The target is a DinB-like domain-containing protein from Bacteria candidate phyla.

Target sequence: MIASVADFIRYFESIRRRTWAVVDRVTPDLIDWAPRAGEFTCGEIVRHLAGAERFYVAKVIDDRWTSDLEPGPPLDHAATCELLTRVHKEEMAHLATLPDAELAASRRALEGGTVRGWRFLMAMVEHEVHHRSQLDAWLAEAGVEPPQLYGYRMEDVMSRVAREGAGSRA

Starting nanobody, numbered sequentially along the chain: QLQLVESGGGLVQAGGSMRLSCAASRNVVSLGMGWHRQAPGKQRELVAKIFGDTPEYADSVKGRFTISRDNTKNTVYLQMNSLKVEDTAVYYCAAKDFSEGTRYWGQGTQVTVSS

In silico complex, binder last:
């Protein structure tokens, strides 16, 4: 449950900083690249994240369905990064106008019925973490070393321990 | 994985009507569903799309075509009325999974409008 808009915005800023750690590794030559036919390109993923902020914030504030999940037309690397920055500033400013009590207001769910508005903010976070991870996977397939997120995962820790133990102590 | 299978294409006289169907292999409620078409020698173009309750149409078909879906049957429809020879194309069902960041296409169904 999310009960404070200001607390959510601070939390989402930390999520977005980690997203930028991945986005910053996208080079201009990769902006329109995807590893397989049908997949969103690196640029489409970033533009989709910007659109997702518009989409989820519109649901929370006004209970509006928008077309913003569409990644939009191709933009070059600089324009894509500018879009993500600009939309974030705009949408967090919009969200900051919402009274905390309105986080509990009913909003229409996509499959019918209603959910409390704060659930769309949780959905936005989950969505961003998912697509950040997808972008990280795209970069790995392109041979770009991804940054560390949230410190080390257990898999990464165990892999490093195994390599160091086998190589140095043998 | 998502499989899309179109049906309902064929030959129709100009001014006639036709309904295309697209059967999906799983639930489509959360997907952006759409129809595209490709006429001979042309690039594939969007005809209609729907996400949630919001349809959108290409200007060339607005007022004549209607996209709809039946979520209980995992099926998306394109009702095409007042057909013109210019509507002759292979029609493809398309899905966008915004959670996966992936597009899916059907194999297409031929629509031929004779004068």
């Amino acid at each position: 449950m999310i009960a404070s808009v200001a607390d959510f915005i601070r939390y989402f800023e930390s999520i977005r900083r980690r997203t930028w750690a991945v986005v910053d590794r996208v080079t201009p030559d990769l902006i329109d690249w995807a590893p397989r036919a049908g997949e969103f390109t690196c640029g489409e993923i970033v533009r989709h994240l910007a659109g997702a902020e518009r989409f989820y914030v519109a649901k929370v504030i006004d209970d509006r369905w928008t077309s913003d999940l569409e990644p939009g037309p191709p933009l070059d690397h600089a324009a894509t990064c500018e879009l993500l920055t600009r939309v974030h500033k705009e949408e967090m400013a919009h969200l900051a106008t919402l009274p905390d009590a309105e986080l509990a207001a009913s909003r229409r769910a996509l499959e019918g019925g209603t959910v409390r508005g704060w659930r769309f903010l949780m959905a936005m976070v989950e969505h961003e973490v998912h697509h950040r991870s997808q972008l990280d996977a795209w970069l790995a397939e392109a041979g770009v070393e991804p940054p560390q997120l949230y410190g080390y995962r257990m898999e990464d820790v165990m892999s490093r321990v195994a390599r160091e133990g086998a190589g140095s102590r043998a | 994985q998502l499989q899309l299978v179109e049906s309902g294409g064929g030959l129709v006289q100009a001014g006639g009507s036709m309904r295309l169907s697209c059967a999906a292999s799983r639930n489509v409620v959360s997907l952006g569903m759409g129809w595209h078409r490709q006429a001979p020698g042309k690039q594939r173009e969007l005809v209609a799309k729907i996400f949630g309750d919001t349809p959108e149409y290409a200007d060339s078909v607005k007022g004549r075509f209607t996209i709809s879906r039946d979520n209980t049957k995992n099926t998306v429809y394109l009702q095409m009325n007042s057909l013109k020879v210019e509507d002759t194309a292979v029609y493809y069902c398309a899905a966008k999974d915004f959670s996966e960041g992936t597009r899916y296409w059907g194999q297409g169904t031929q629509v031929t409008v004779s004068s």

Every structure and binding effect described here is predicted by computation rather than measured.

## Candidate 1: Phe98→Thr

Is Phe98→Thr, in the binder's CDR3 loop, bad news for binding? Yes, predicted binding suffers badly compared with the starting design, which serves as the reference until a candidate beats it.

Phe98 rests against the target's Phe40, His48, Leu69 and Glu70, while its backbone hydrogen-bonds to His48 and His131. With threonine, the binder cannot be placed reliably. A small, polar side chain probably cannot fill the space the ring occupies.

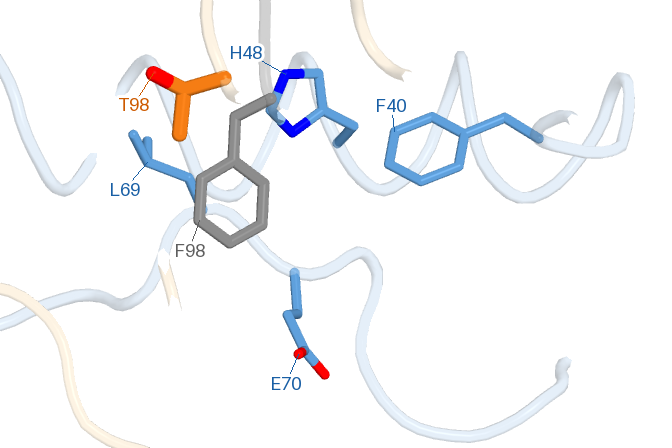
Phe98→Thr, with the old side chain in gray, the new one in orange, and target Phe40, His48, Leu69 and Glu70 in blue. Here and below, any dashes link polar atoms that lie close in one sampled model; only those that persist from model to model count as bonds in the text.

## Candidate 2: Phe98→Leu

Is the Phe98→Leu variant going to bind the target worse? Yes, it is predicted to bind worse.

Leucine is hydrophobic like phenylalanine, but lacks its broad, flat face. The modelled complex is too uncertain to show which contacts survive, though the result suggests that greasiness alone is not enough here.

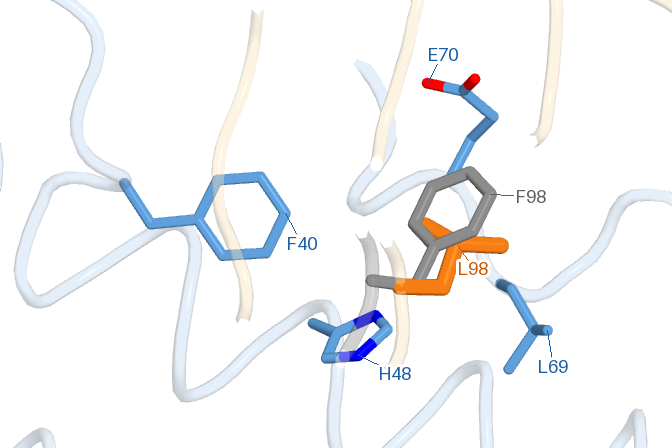
Phe98→Leu among target Phe40, His48, Leu69 and Glu70.

## Candidate 3: Phe98→Asn

Does binding rise after Phe98→Asn? No, computed binding falls.

Asparagine has a flat end, but it is small and polar, and again no dependable arrangement emerges. Taken together, these replacements suggest that the site around target His48 and Leu69 prefers a large aromatic ring. The reference keeps Phe98.

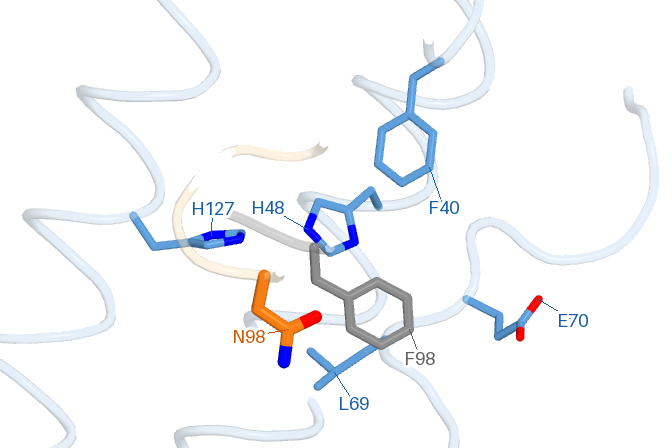
Phe98→Asn with target Phe40, His48, Leu69, Glu70 and His127.

## Candidate 4: Arg103→Gln

Is Arg103→Gln, also in CDR3, bad news for binding? Yes, predicted binding suffers, so arginine stays.

Arg103 forms a salt bridge with target Glu44, lies against Gly38 and Phe40, and shares a backbone-to-backbone hydrogen bond with Gly38. Glutamine is shorter and uncharged. Losing arginine's reach and charge may matter in this reference, but the variant's placement is too uncertain to confirm that.

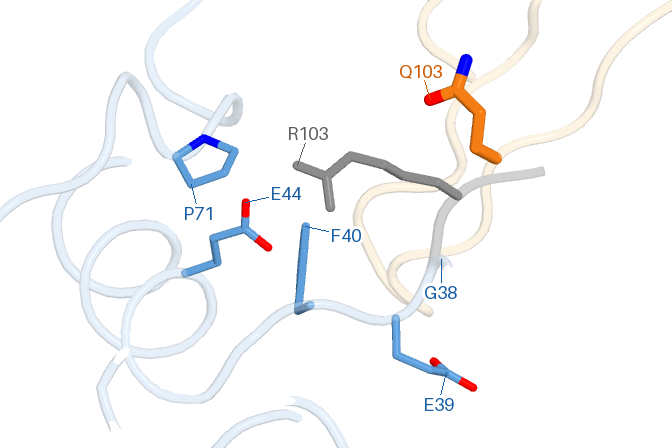
Arg103→Gln near target Gly38, Phe40 and Glu44.

## Candidate 5: Thr54→Ala

Is the Thr54→Ala variant going to bind the target worse? No, it is predicted to bind better, and it becomes the reference.

In the binder's CDR2 loop, Thr54 only grazes target Trp65. Alanine settles against both Trp65 and Thr66. Trading a branched, polar side chain for a methyl group plausibly lets the loop sit closer, so a smaller residue can make more contact.

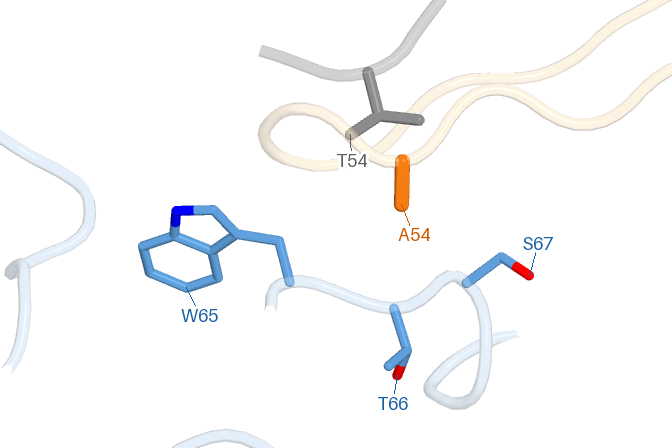
Thr54→Ala beside target Trp65, Thr66 and Ser67.

## Candidate 6: Phe51→Gln

Does binding rise after Phe51→Gln in CDR2? No, predicted binding falls sharply, and Phe51 is kept.

The ring nestles against a hydrophobic patch formed by the target's Phe55, Leu69 and Leu110. The glutamine variant has no trustworthy position on the target. Its amide is probably a poor match, since burying a polar group without hydrogen-bond partners is costly.

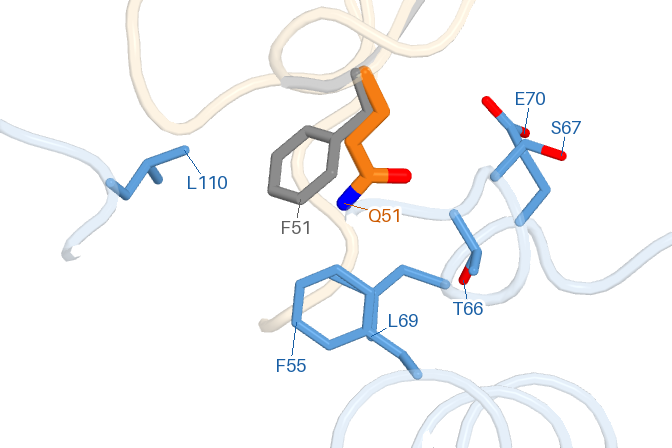
Phe51→Gln, laid onto the reference's pose, with target Phe55, Leu69 and Leu110.

## Candidate 7: Lys49→Tyr

Is Lys49→Tyr in CDR2 bad news for binding? Yes, modelled binding weakens, and lysine stays.

Lys49 touches target Glu70 in the reference and forms a salt bridge with it in the starting design. Tyrosine touches both Glu70 and Ser67, so lost contact does not explain the result. A positive charge may simply suit this acidic neighbour better than a bulky, neutral ring.

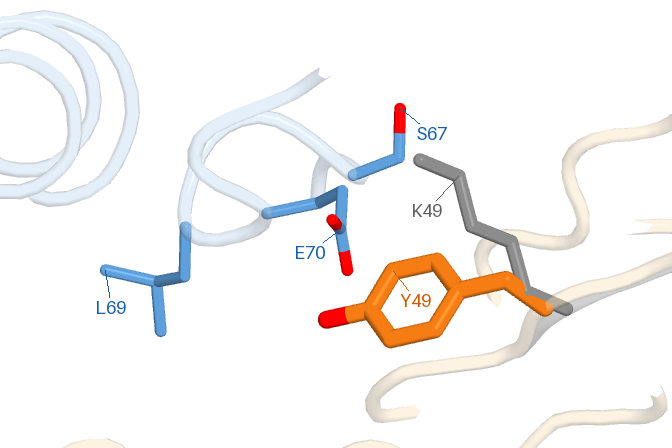
Lys49→Tyr next to target Ser67, Leu69 and Glu70.

## Candidate 8: Asp53→Glu

Is the Asp53→Glu variant going to bind the target worse? No, about equally in the prediction, so the reference is unchanged.

Either acid at this CDR2 position leans on target Trp65 and forms a salt bridge with Arg108. Glutamate keeps the charge and adds one methylene group, which the site appears to accommodate without benefit.

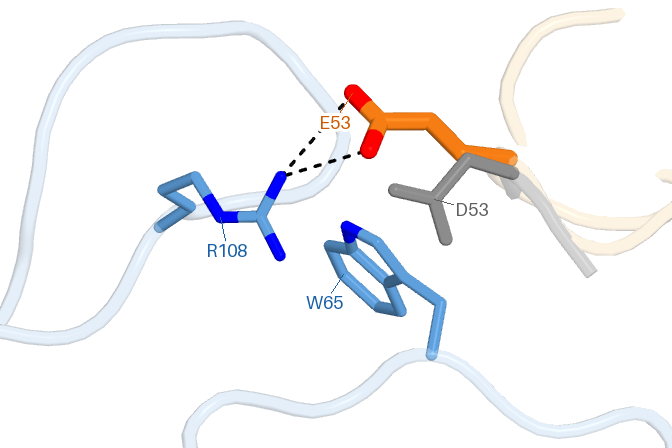
Asp53→Glu with target Trp65 and Arg108.

## Candidate 9: Thr102→Arg

Does binding rise after Thr102→Arg in CDR3? Yes, predicted binding rises, and Arg102 joins Ala54 in the reference.

Thr102 already lies against target Glu39. Arginine keeps that contact and adds a salt bridge to the same residue. A longer polar side chain seems to suit this acidic target loop, although this comparison cannot separate the effect of charge from that of reach.

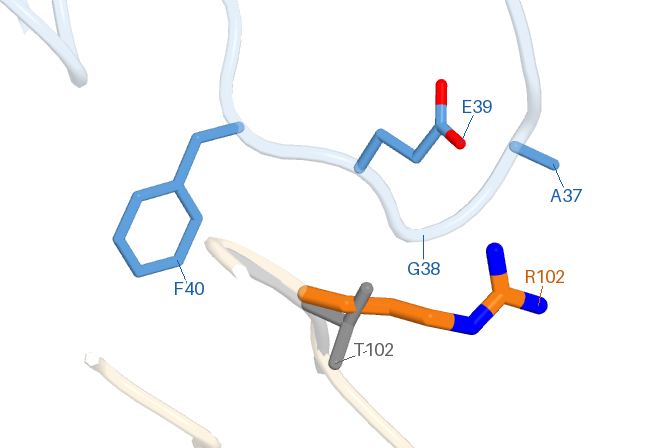
Thr102→Arg along target Ala37, Gly38, Glu39 and Phe40.

## Candidate 10: Arg103→Asp

Is Arg103→Asp bad news for binding? Yes, computed binding suffers severely, and the replacement is dropped.

Arginine's salt bridge with target Glu44, backbone bond with Gly38 and contact with Phe40 all disappear, and aspartate finds no lasting partner. The damage spreads along CDR3: binder Lys96 loses its salt bridge to target Glu70, Phe98 its contact with target Phe40, and Arg102 its packing against target Glu39. A negative charge near Glu44 probably repels it and unsettles the loop.

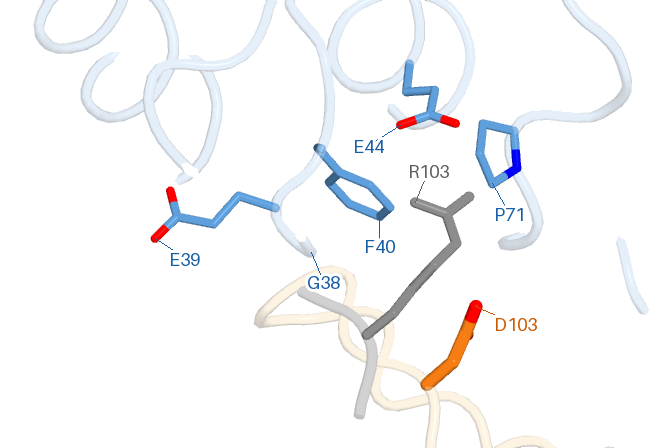
Arg103→Asp near target Gly38, Glu39, Phe40 and Glu44.

## Candidate 11: Gly52→Ala

Is the Gly52→Ala variant going to bind the target worse? No, it is expected to bind better, and Ala52 is carried forward.

Gly52 in CDR2 only brushes target Leu110, whereas alanine rests on Trp65. Elsewhere, binder Arg102 gains a hydrogen bond to the backbone of target Ala37. The added methyl may fill a small gap beside the tryptophan, and it may also stiffen a loop that glycine leaves flexible.

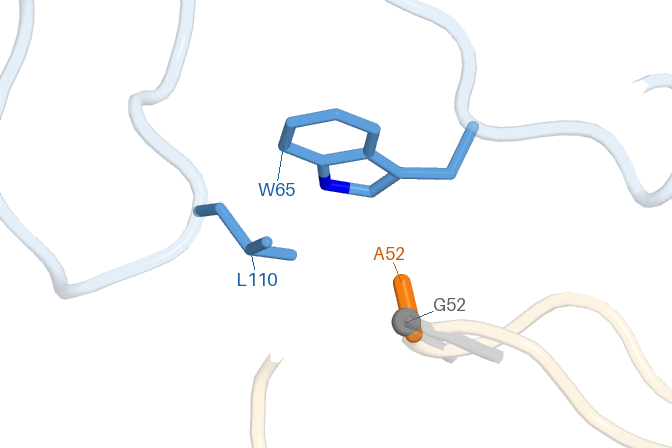
Gly52→Ala with target Trp65 and Leu110.

## Candidate 12: Arg103→Gln

Does binding rise after Arg103→Gln in the present reference? No, predicted binding stays about flat, and Arg103 remains.

Glutamine preserves the backbone bond with target Gly38 but gives up the Glu44 salt bridge and the Phe40 contact. The same replacement is harmful in the starting design. Perhaps Ala52, Ala54 and Arg102 now steady the binder enough to absorb the loss, though none can be singled out. A replacement's effect depends on the sequence around it.

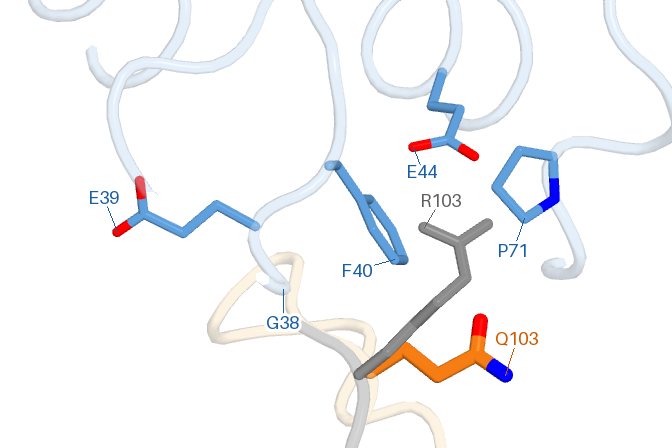
Arg103→Gln beside target Gly38, Phe40 and Glu44.

## Candidate 13: Phe51→Leu

Is Phe51→Leu bad news for binding? Yes, predicted binding suffers, so the ring stays.

Leucine still meets target Phe55 and Leu69 but no longer reaches Leu110. A contact gained between binder Asp53 and target Trp65 does not make up the difference. Read alongside the glutamine result, this suggests that the patch needs a side chain both hydrophobic and large enough to span it.

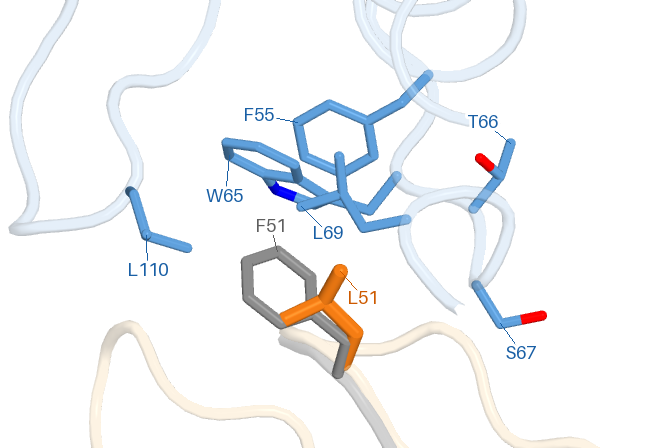
Phe51→Leu among target Phe55, Trp65, Leu69 and Leu110.

## Candidate 14: Arg102→Lys

Is the Arg102→Lys variant going to bind the target worse? No, the two are predicted to bind about equally, and the reference keeps arginine.

Lysine holds the contact with target Glu39 but lacks arginine's hydrogen bond to the Ala37 backbone. That bond therefore looks dispensable, at least when another long, positive side chain takes over.

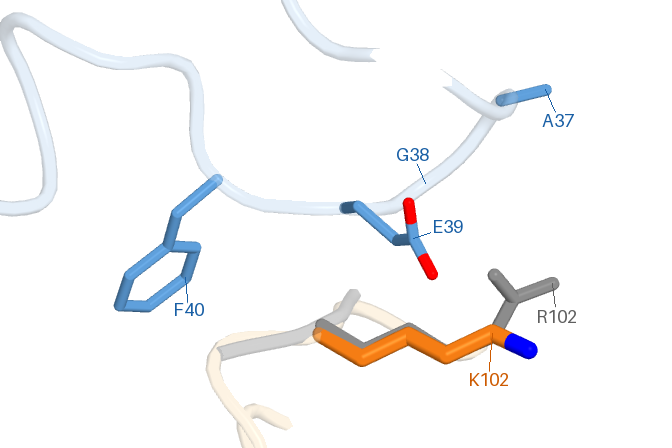
Arg102→Lys along target Ala37, Gly38, Glu39 and Phe40.

## Candidate 15: Asp53→Gln

Does binding rise after Asp53→Gln? No, computed binding stays roughly level, and Asp53 is retained.

Aspartate forms a salt bridge with target Arg108, while neutral glutamine makes no persistent contact with the target. The bridge apparently contributes little overall, perhaps because pairing the charges only just repays the cost of taking them out of water.

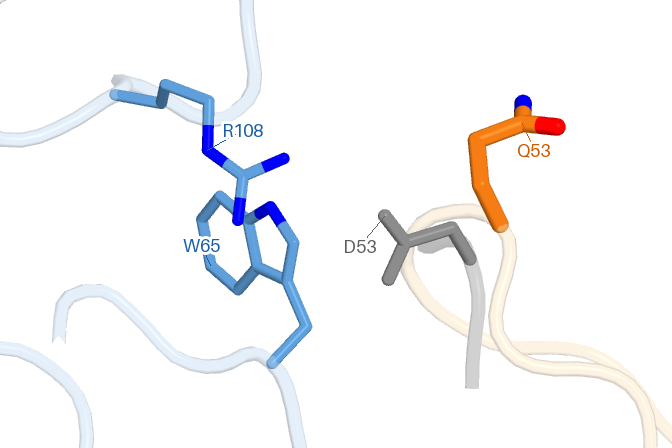
Asp53→Gln with target Trp65 and Arg108.

## Candidate 16: Lys96→Thr

Is Lys96→Thr in CDR3 bad news for binding? No, good news: predicted binding rises, and Thr96 enters the reference.

Lysine lies against target Glu70 and forms a salt bridge with it. Threonine keeps the contact, trades the bridge for a hydrogen bond, and also touches Phe40.

The wider interface shifts too. Binder Lys49 now touches target Ser67, the Ala54 backbone hydrogen-bonds to that serine, and Arg102 meets target Gly38. In exchange, binder Glu56 loses its hydrogen bond to Ser67, Phe51 its contact with target Leu69, and Phe98 its contact with target Phe40. The compact side chain may allow a better overall fit, so the gain cannot be assigned to any one contact.

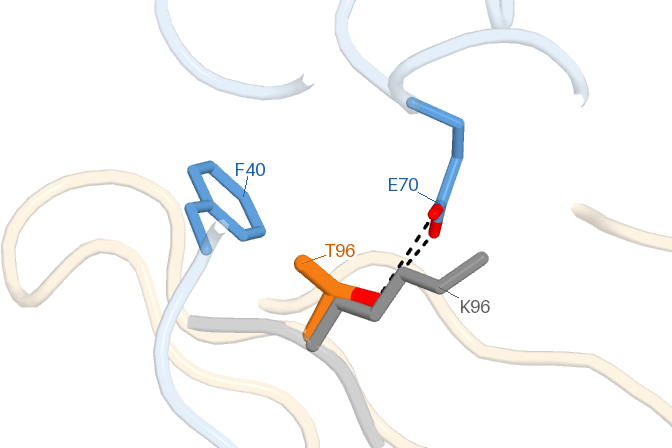
Lys96→Thr with target Phe40 and Glu70.

## Candidate 17: Arg102→His

Is the Arg102→His variant going to bind the target worse? No, it is expected to bind about equally, so Arg102 stays.

Histidine still lies along target Gly38 and Glu39, but without the Glu39 salt bridge or the hydrogen bond to Ala37. Since lysine is also tolerated, arginine's advantage over threonine may come more from covering this loop than from pairing charges.

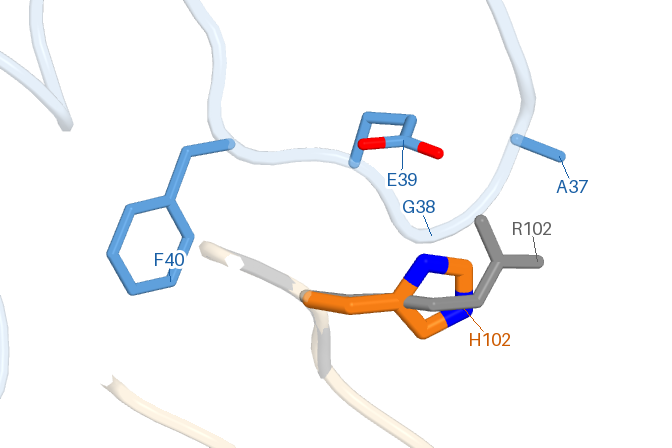
Arg102→His along target Ala37, Gly38, Glu39 and Phe40.

## Candidate 18: Ser30→Tyr

Does binding rise after Ser30→Tyr in the binder's CDR1 loop? No, predicted binding is essentially flat, and serine is kept.

Ser30 scarcely reaches target Leu110. Tyrosine lies against Leu110 and Glu111 and hydrogen-bonds to Glu111, but binder Val29 loses its own contact with that glutamate. The gain and the loss may cancel.

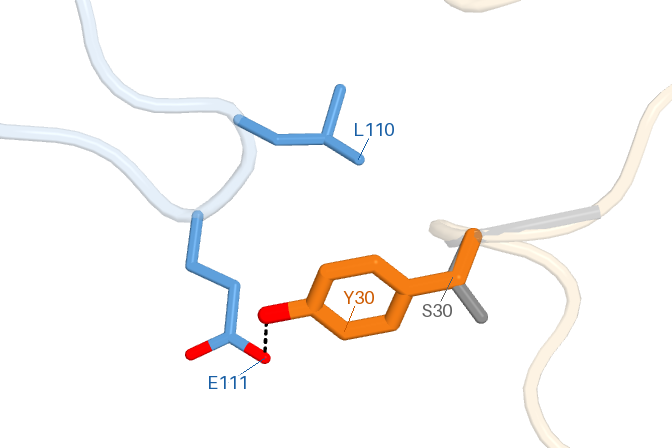
Ser30→Tyr beside target Leu110 and Glu111.

## What this target wants

The best design overall is candidate 16, which carries Gly52→Ala, Thr54→Ala, Lys96→Thr and Thr102→Arg. It is predicted to bind far better than the starting design, and its interface is modelled with confidence.

Final sequence: QLQLVESGGGLVQAGGSMRLSCAASRNVVSLGMGWHRQAPGKQRELVAKIFADAPEYADSVKGRFTISRDNTKNTVYLQMNSLKVEDTAVYYCAATDFSEGRRYWGQGTQVTVSS

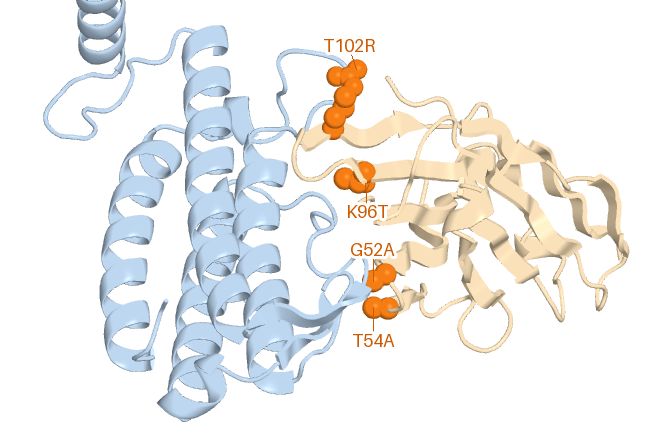
The whole final complex, with the target in pale blue, the binder in pale orange, and the side chains that differ from the start as orange spheres.

The predictions favor two aromatic anchors on the binder: Phe51 against the target's hydrophobic Phe55, Trp65 and Leu110, and Phe98 against its His48, Leu69 and Glu70. Around them they favor compact residues, with alanine at binder positions 52 and 54 beside target Trp65, and threonine at 96 against target Phe40 and Glu70. The CDR3 backbone from Phe98 to Gly101 adds hydrogen bonds to target His131, His130, Gln134 and Phe40.

Near the target's glutamates, the predictions favor lysine at binder position 49 and a sizeable polar or basic residue at 102, where arginine, lysine and histidine all serve. Arginine is the safest choice at 103, since glutamine is tolerated only in an improved reference. Positions 30 and 53 appear more forgiving.

The replacements to avoid, by these predictions, are smaller or polar residues at either aromatic anchor, tyrosine at 49, and aspartate at 103 facing the target's Glu44.